User: The target is the PTS EIIA type-4 domain-containing protein from Enterococcus.

Target sequence: MEKEPWIIVVTHGFFGKELLNSAKMILGEIKNAYGFALEHSMSPEELYASIAEEVKDAPEKSVIFVDLFGGTPSNVALKLSKERNFQLISGVSLPMLIEFEMSRLQKDHSYAVEKCMDAAKSGVRDVVQEFENKEK

Starting binder: GLEYRIERQAKMHNRLKRQLRAAEAELNRLQAAGASPYDVFGAELTVETVDSIKSTAKGDLEQLIADWRAEQ

Structure prediction before any mutation:
Amino acid sequence: MEKEPWIIVVTHGFFGKELLNSAKMILGEIKNAYGFALEHSMSPEELYASIAEEVKDAPEKSVIFVDLFGGTPSNVALKLSKERNFQLISGVSLPMLIEFEMSRLQKDHSYAVEKCMDAAKSGVRDVVQEFENKEK
Amino acid sequence: GLEYRIERQAKMHNRLKRQLRAAEAELNRLQAAGASPYDVFGAELTVETVDSIKSTAKGDLEQLIADWRAEQ
């Protein structure tokens, strides 16, 4: 049986590591999931090396989630994605990680990326407006 | 294998069931107390959100079991 695709989160600072911790608060244990922080003094090459070593056993179609499209995490992740046949998604959020964790465990997880992107979009709501609409 | 994935999905589903029960209990408490519309709305959203995630986990678990049975 092919292993589930890994969750790899790469962000400016520790945001991604804490986001994974938040997902675990809801779902419990999440295996094959790693966070990497771009720290103030870290070069792109240092970030690349730390990720590459930790994810050397990750299967093809593992997903790198990054915070900001076009930033250093994204550029480093793009290189790894090309080398390892990983997928790369920006704009990581808690709904995105929750959905991907569940979807990647399916026997057929070919739609897991699409599902998690949809979950991220659906999770962005104007909560005050919804409350005001219900009060009418 | 599928047994491993079934075990993980079942644990998630069980955890979400507990969270749903807790969210429902909090909504009921607030309603019985005559809590503000803001408090009730927030509790209703929590129940709805947790229930949605839990229902997805249940459906995923059922699909994994069906896939496992088909491989027997």

None of these binders has been made or assayed, so every structure and binding effect is a prediction.

What does Y38M do in the binder's second helix?

Advisor: Predicted binding is about the same, so the starting design remains the baseline. Tyrosine and methionine both rest against the target's Phe131, which suggests that this contact does not need an aromatic partner.

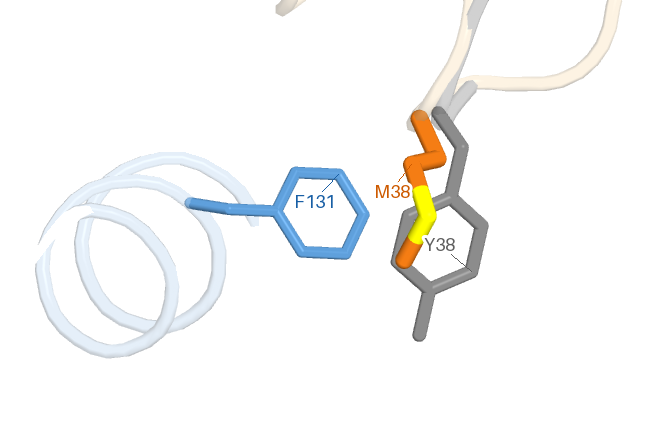
Y38M beside target Phe131, with the old side chain gray, the new one orange and target residues blue. These views use one predicted model apiece and draw its polar contacts as dashes; some don't hold up in repeat predictions, and the text doesn't count them.

User: What about D60E, further along that helix?

Advisor: Predicted binding is weaker, and Asp60 stays. Aspartate touches target Gln106 and makes a backbone hydrogen bond with it. Glutamate keeps these contacts and reaches target Met102 and Ser103, but brings its negative charge near target Glu99. That repulsion may outweigh the added contacts.

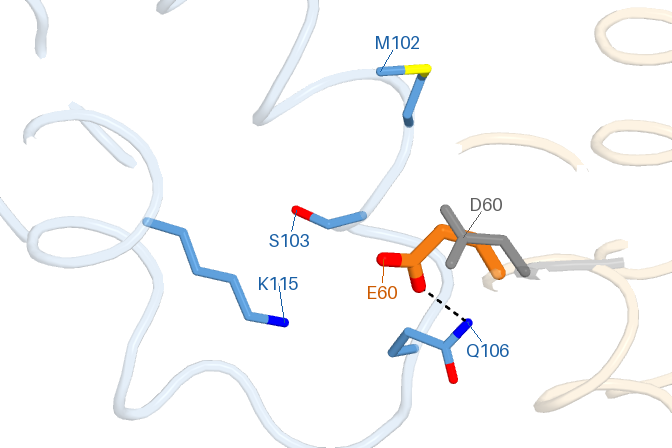
D60E with target Met102, Ser103, Gln106 and Lys115.

User: How does L16D fare in the first helix?

Advisor: It makes predicted binding far weaker and is dropped. Binder Leu16 only grazes target Ile26 and Leu27, and the aspartate cannot be placed reliably. A charge beside these hydrophobic residues may be costly, though the contacts do not establish that.

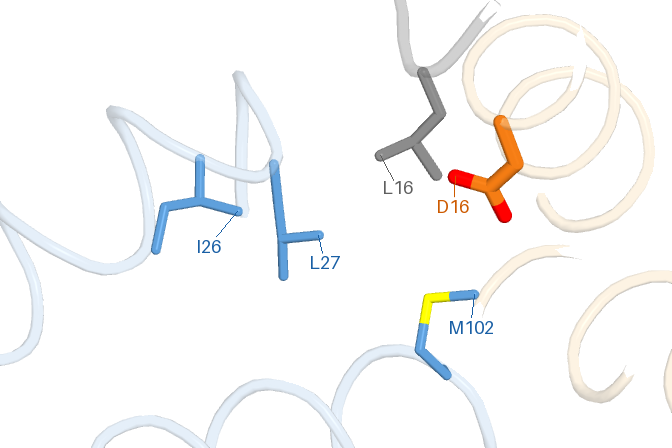
L16D with target Ile26, Leu27 and Met102.

User: Suppose a candidate combines F41M and D60E in the second helix?

Advisor: The pair gives weaker predicted binding, so the baseline holds. Binder Phe41 lies against target Glu130, Phe131 and Lys134, but the placement of both new side chains is uncertain. Since D60E is unfavorable alone, the loss cannot be pinned on F41M.

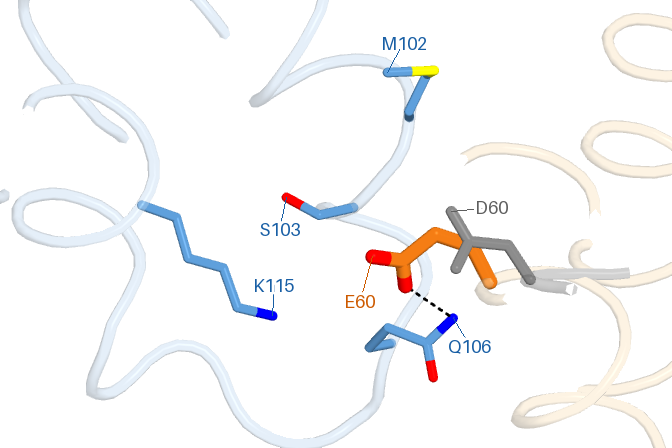
D60E, from the paired replacement, with target Met102, Ser103, Gln106 and Lys115.

User: And R5Q, near the start of the first helix?

Advisor: Predicted binding hardly moves, and Arg5 remains. Arginine hydrogen-bonds to the target backbone at Glu2, Leu105 and Gln106, whereas glutamine keeps only the packing against Leu105. Those bonds seem to add little overall.

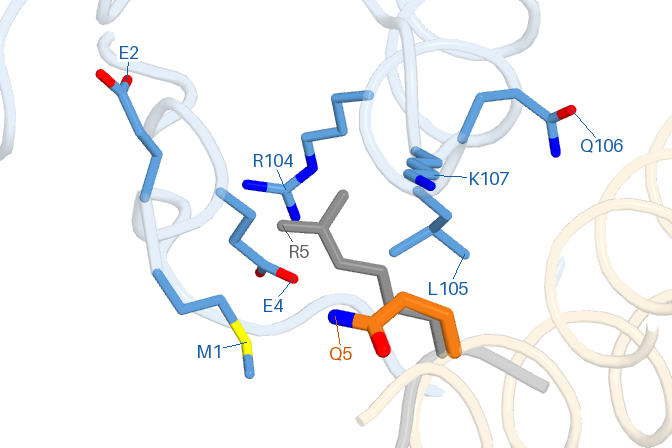
R5Q among target residues including Glu2, Leu105 and Gln106.

User: What happens with M12R and Y38F, one in each helix?

Advisor: This candidate is level with the baseline in predicted binding and is not adopted. Binder Arg12 keeps methionine's contacts with target Leu27, Glu101 and Met102, adding a salt bridge to Glu101 and hydrogen bonds to the backbone of Leu27 and Glu29. Binder Phe38 meets target Phe131 as tyrosine does. The cost of stripping water from arginine may offset its new bonds.

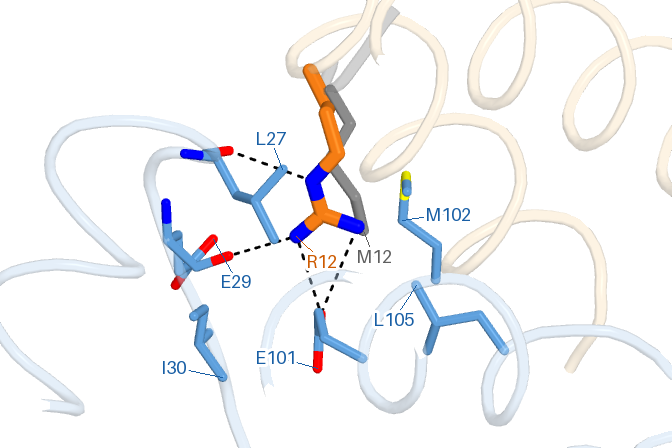
M12R among target residues including Leu27, Glu29, Glu101 and Met102.

User: What does the extra hydroxyl of F41Y do?

Advisor: It leaves predicted binding essentially unchanged, so Phe41 stays. Tyrosine still touches target Phe131 and Lys134 and gains a hydrogen bond to the Phe131 backbone, but loses Glu130. Binder Pro37 also parts from target Phe131, and binder Arg8 from target Lys31, so gains and losses may cancel.

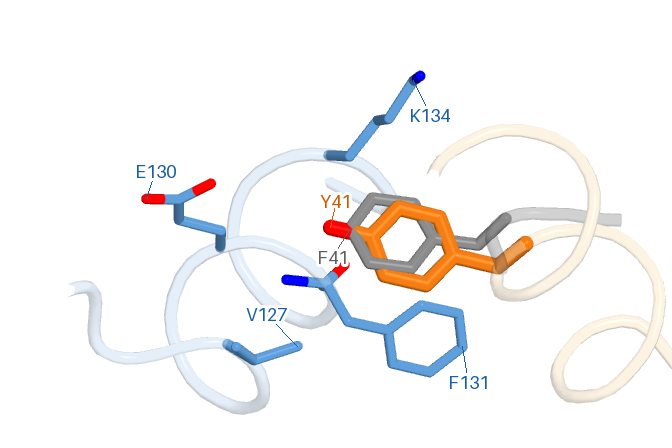
F41Y with target Val127, Glu130, Phe131 and Lys134.

User: How about L16Y in the first helix?

Advisor: Binding is predicted to be weaker, and Leu16 is retained. The tyrosine has no dependable modelled position, so contacts cannot explain the result. With aspartate also unfavorable, leucine may suit the space by target Ile26 and Leu27 better than its light contact suggests.

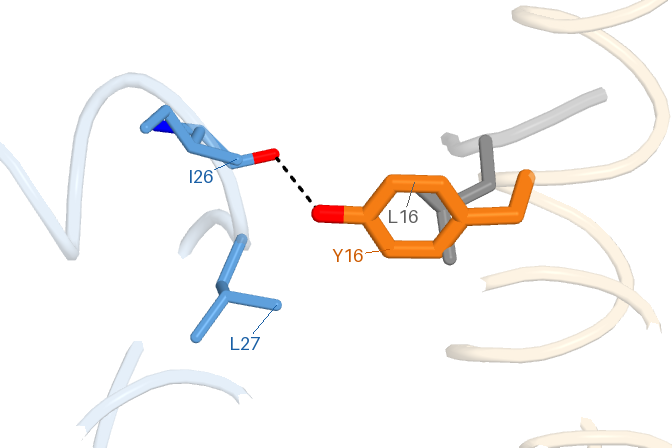
L16Y beside target Ile26 and Leu27.

User: What comes of D60Y in the second helix?

Advisor: Predicted binding is stronger, and this candidate becomes the baseline. Tyrosine preserves aspartate's contacts with target Gln106, spreads over Glu99, Met102 and Ser103, and hydrogen-bonds to Glu99. Glutamate reaches much the same patch, so the advantage plausibly comes from a broad, neutral side chain that can donate a hydrogen bond to the acid. Elsewhere, binder Gln9 and Leu64 now meet target Leu105, and binder Glu48 forms a salt bridge with target Arg125.

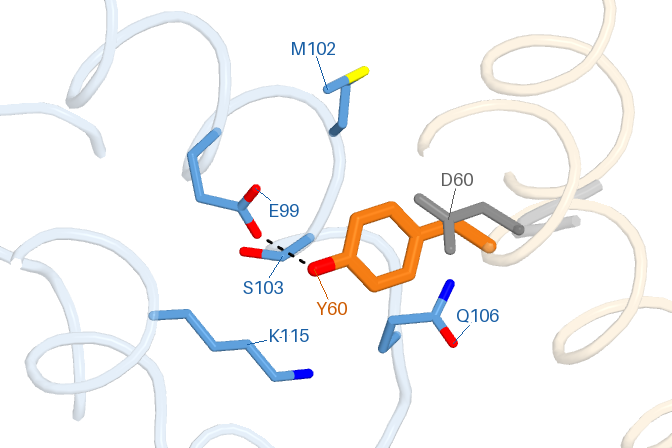
D60Y with target Glu99, Met102, Ser103, Gln106 and Lys115.

User: On that baseline, what does Q9G do in the first helix?

Advisor: It weakens predicted binding and is discarded. Glutamine leans on target Leu105, which glycine scarcely reaches. Both the lost packing and glycine's tendency to destabilize helices could contribute.

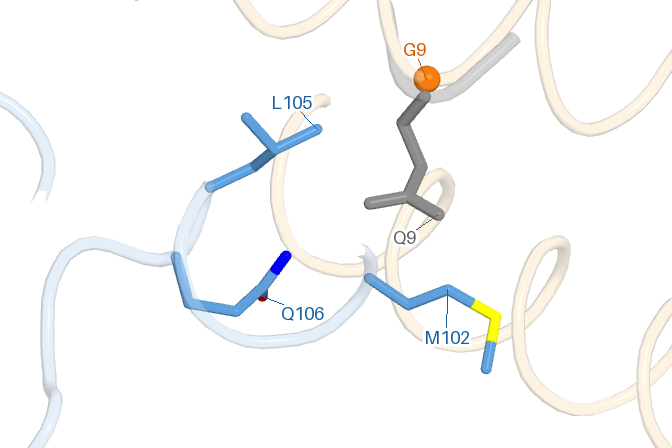
Q9G with target Met102, Leu105 and Gln106.

User: And Q9L at the same position?

Advisor: Stronger predicted binding makes this the new baseline, with Leu9 joining Tyr60. Leucine settles against target Met102 instead of Leu105, and a nonpolar, helix-favoring side chain probably suits that methionine. Binder Tyr4 also gains contact with target Lys31, while several contacts disappear, including the salt bridge from binder Glu48 to target Arg125.

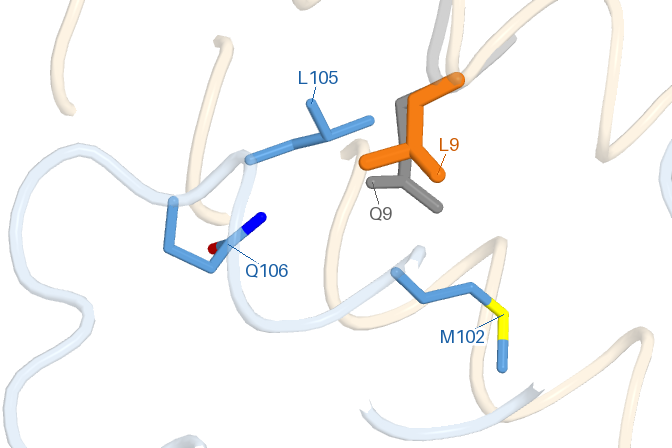
Q9L with target Met102, Leu105 and Gln106.

User: What about the neighboring replacement R8M?

Advisor: There is no real change in predicted binding, so Arg8 stays. Arginine forms salt bridges with target Glu4 and Glu101 and touches Leu105, but sits near the target's positive Arg104. Methionine rests on target Lys31 instead. Removing attraction and repulsion together may roughly balance out.

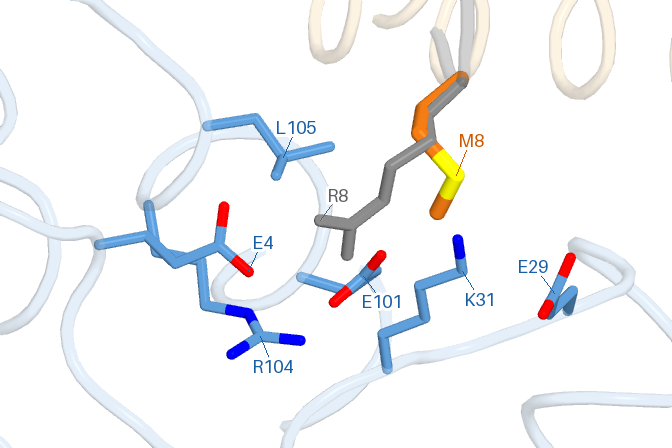
R8M among target residues including Glu4, Lys31, Glu101 and Arg104.

User: How does a candidate with Q19H in the first helix and D67F in the second compare?

Advisor: Its predicted binding is weaker, and neither replacement is kept. Histidine retains glutamine's hydrogen bond to the backbone of target Ile26, packs against that residue and adds a bond to the Met25 backbone. Phenylalanine touches target Lys107 as aspartate does. Losing a negative charge near that lysine might hurt, but the contacts show no clear cause and neither replacement is tried alone.

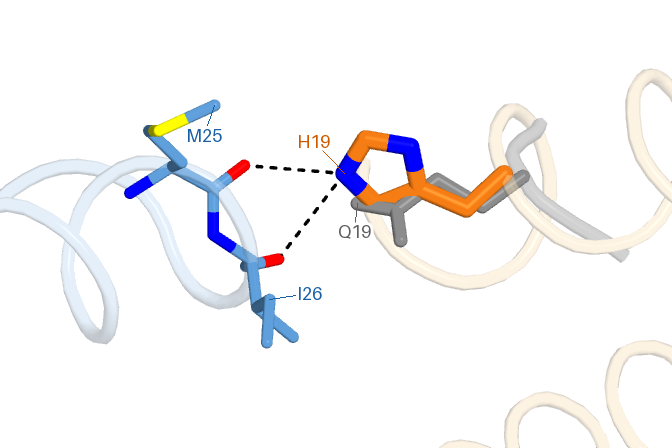
Q19H beside target Met25 and Ile26.

User: What is the effect of R15K in the first helix?

Advisor: Predicted binding is much the same, leaving Arg15 in place. Lysine loses arginine's hydrogen bond to the backbone of target Met25, but still lies along Leu27 and Gly28 and also touches Ile26. Either long, positive side chain appears to serve.

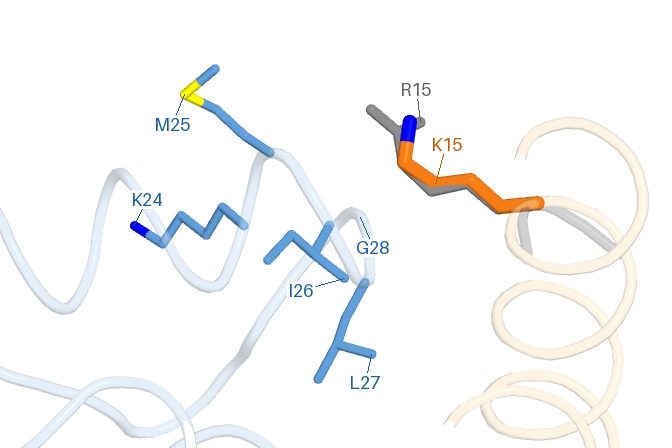
R15K with target Lys24 through Gly28.

User: And R5H together with M12K, both in the first helix?

Advisor: Together they give stronger predicted binding, and both enter the baseline. Binder His5 keeps arginine's packing against target Glu4 and Leu105 and its bond to the Leu105 backbone, while trading a hydrogen bond to the Gln106 backbone for one to Glu4.

Binder Lys12 gives up methionine's contact with target Met102 but still touches Leu27 and Glu101, adding a salt bridge to Glu101 and a hydrogen bond to the Glu29 backbone. Both replacements offer partners to target acids, yet neither can be credited alone. The earlier Arg12 candidate forms a similar salt bridge with no predicted gain.

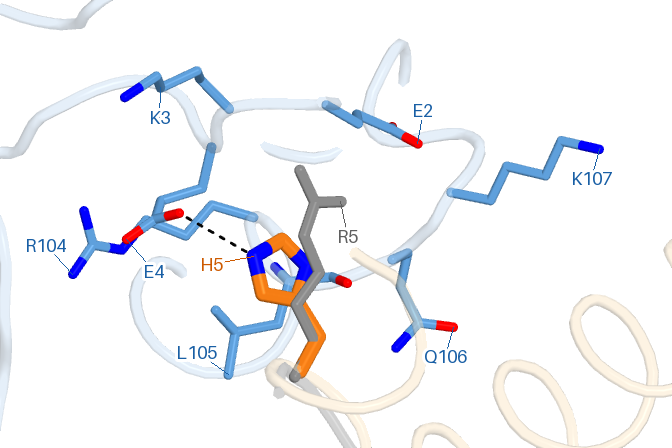
R5H among target residues including Glu4, Leu105 and Gln106.

User: What does L64Q do in the second helix?

Advisor: Predicted binding comes out weaker, so Leu64 stays. Both side chains touch target Gln106, and glutamine adds hydrogen bonds to the backbone of target Leu105 and Lys107. These may not repay the cost of moving an amide out of water and giving up leucine's hydrophobic surface.

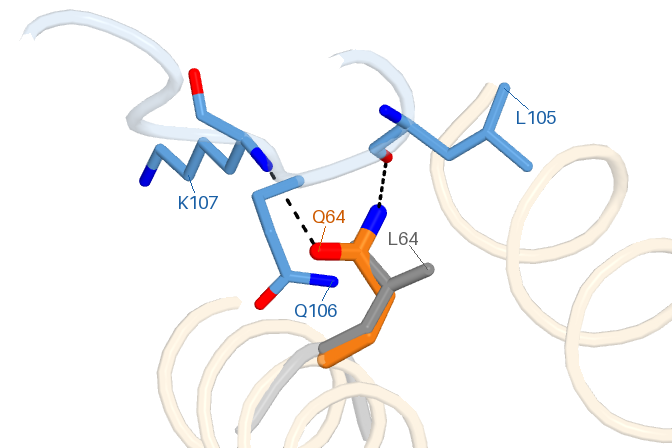
L64Q with target Leu105, Gln106 and Lys107.

User: Which design is best overall?

Advisor: The design carrying R5H, Q9L, M12K and D60Y has far stronger predicted binding than the start, and its interface is modelled with confidence.

Its sequence: GLEYHIERLAKKHNRLKRQLRAAEAELNRLQAAGASPYDVFGAELTVETVDSIKSTAKGYLEQLIADWRAEQ

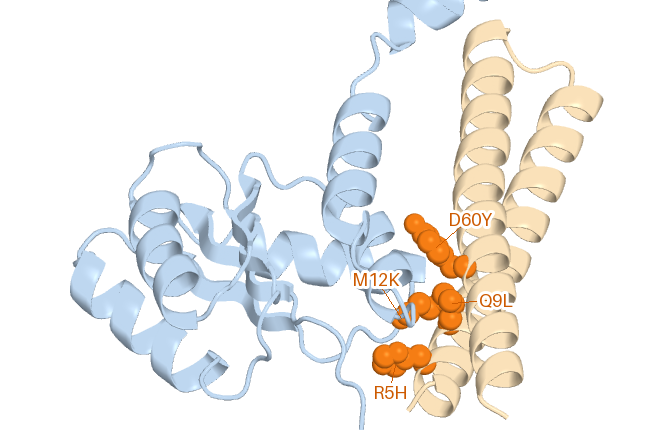
The final complex, with the target pale blue, the binder pale orange and side chains that differ from the start as orange spheres.

User: What does this target want from a binder?

Advisor: The predictions favor good coverage of the target stretch from Glu99 to Gln106. The clearest preferences are tyrosine at binder position 60, packing broadly and hydrogen-bonding to target Glu99, and leucine at position 9 against target Met102. Binder His5 and Lys12 are favored as a pair, facing target Glu4 and Glu101. Leucine remains the best residue tried at positions 16 and 64.

Other binder sites look more tolerant. Position 38 accepts methionine against target Phe131, position 41 takes phenylalanine or tyrosine, position 15 arginine or lysine, and position 8 arginine or methionine.

The predictions disfavor glutamate at binder position 60, glycine at 9, glutamine at 64, His19 combined with Phe67, and tyrosine or especially aspartate at 16. Extra hydrogen bonds alone are a poor guide here, since several candidates gain them while predicted binding stays level or weakens.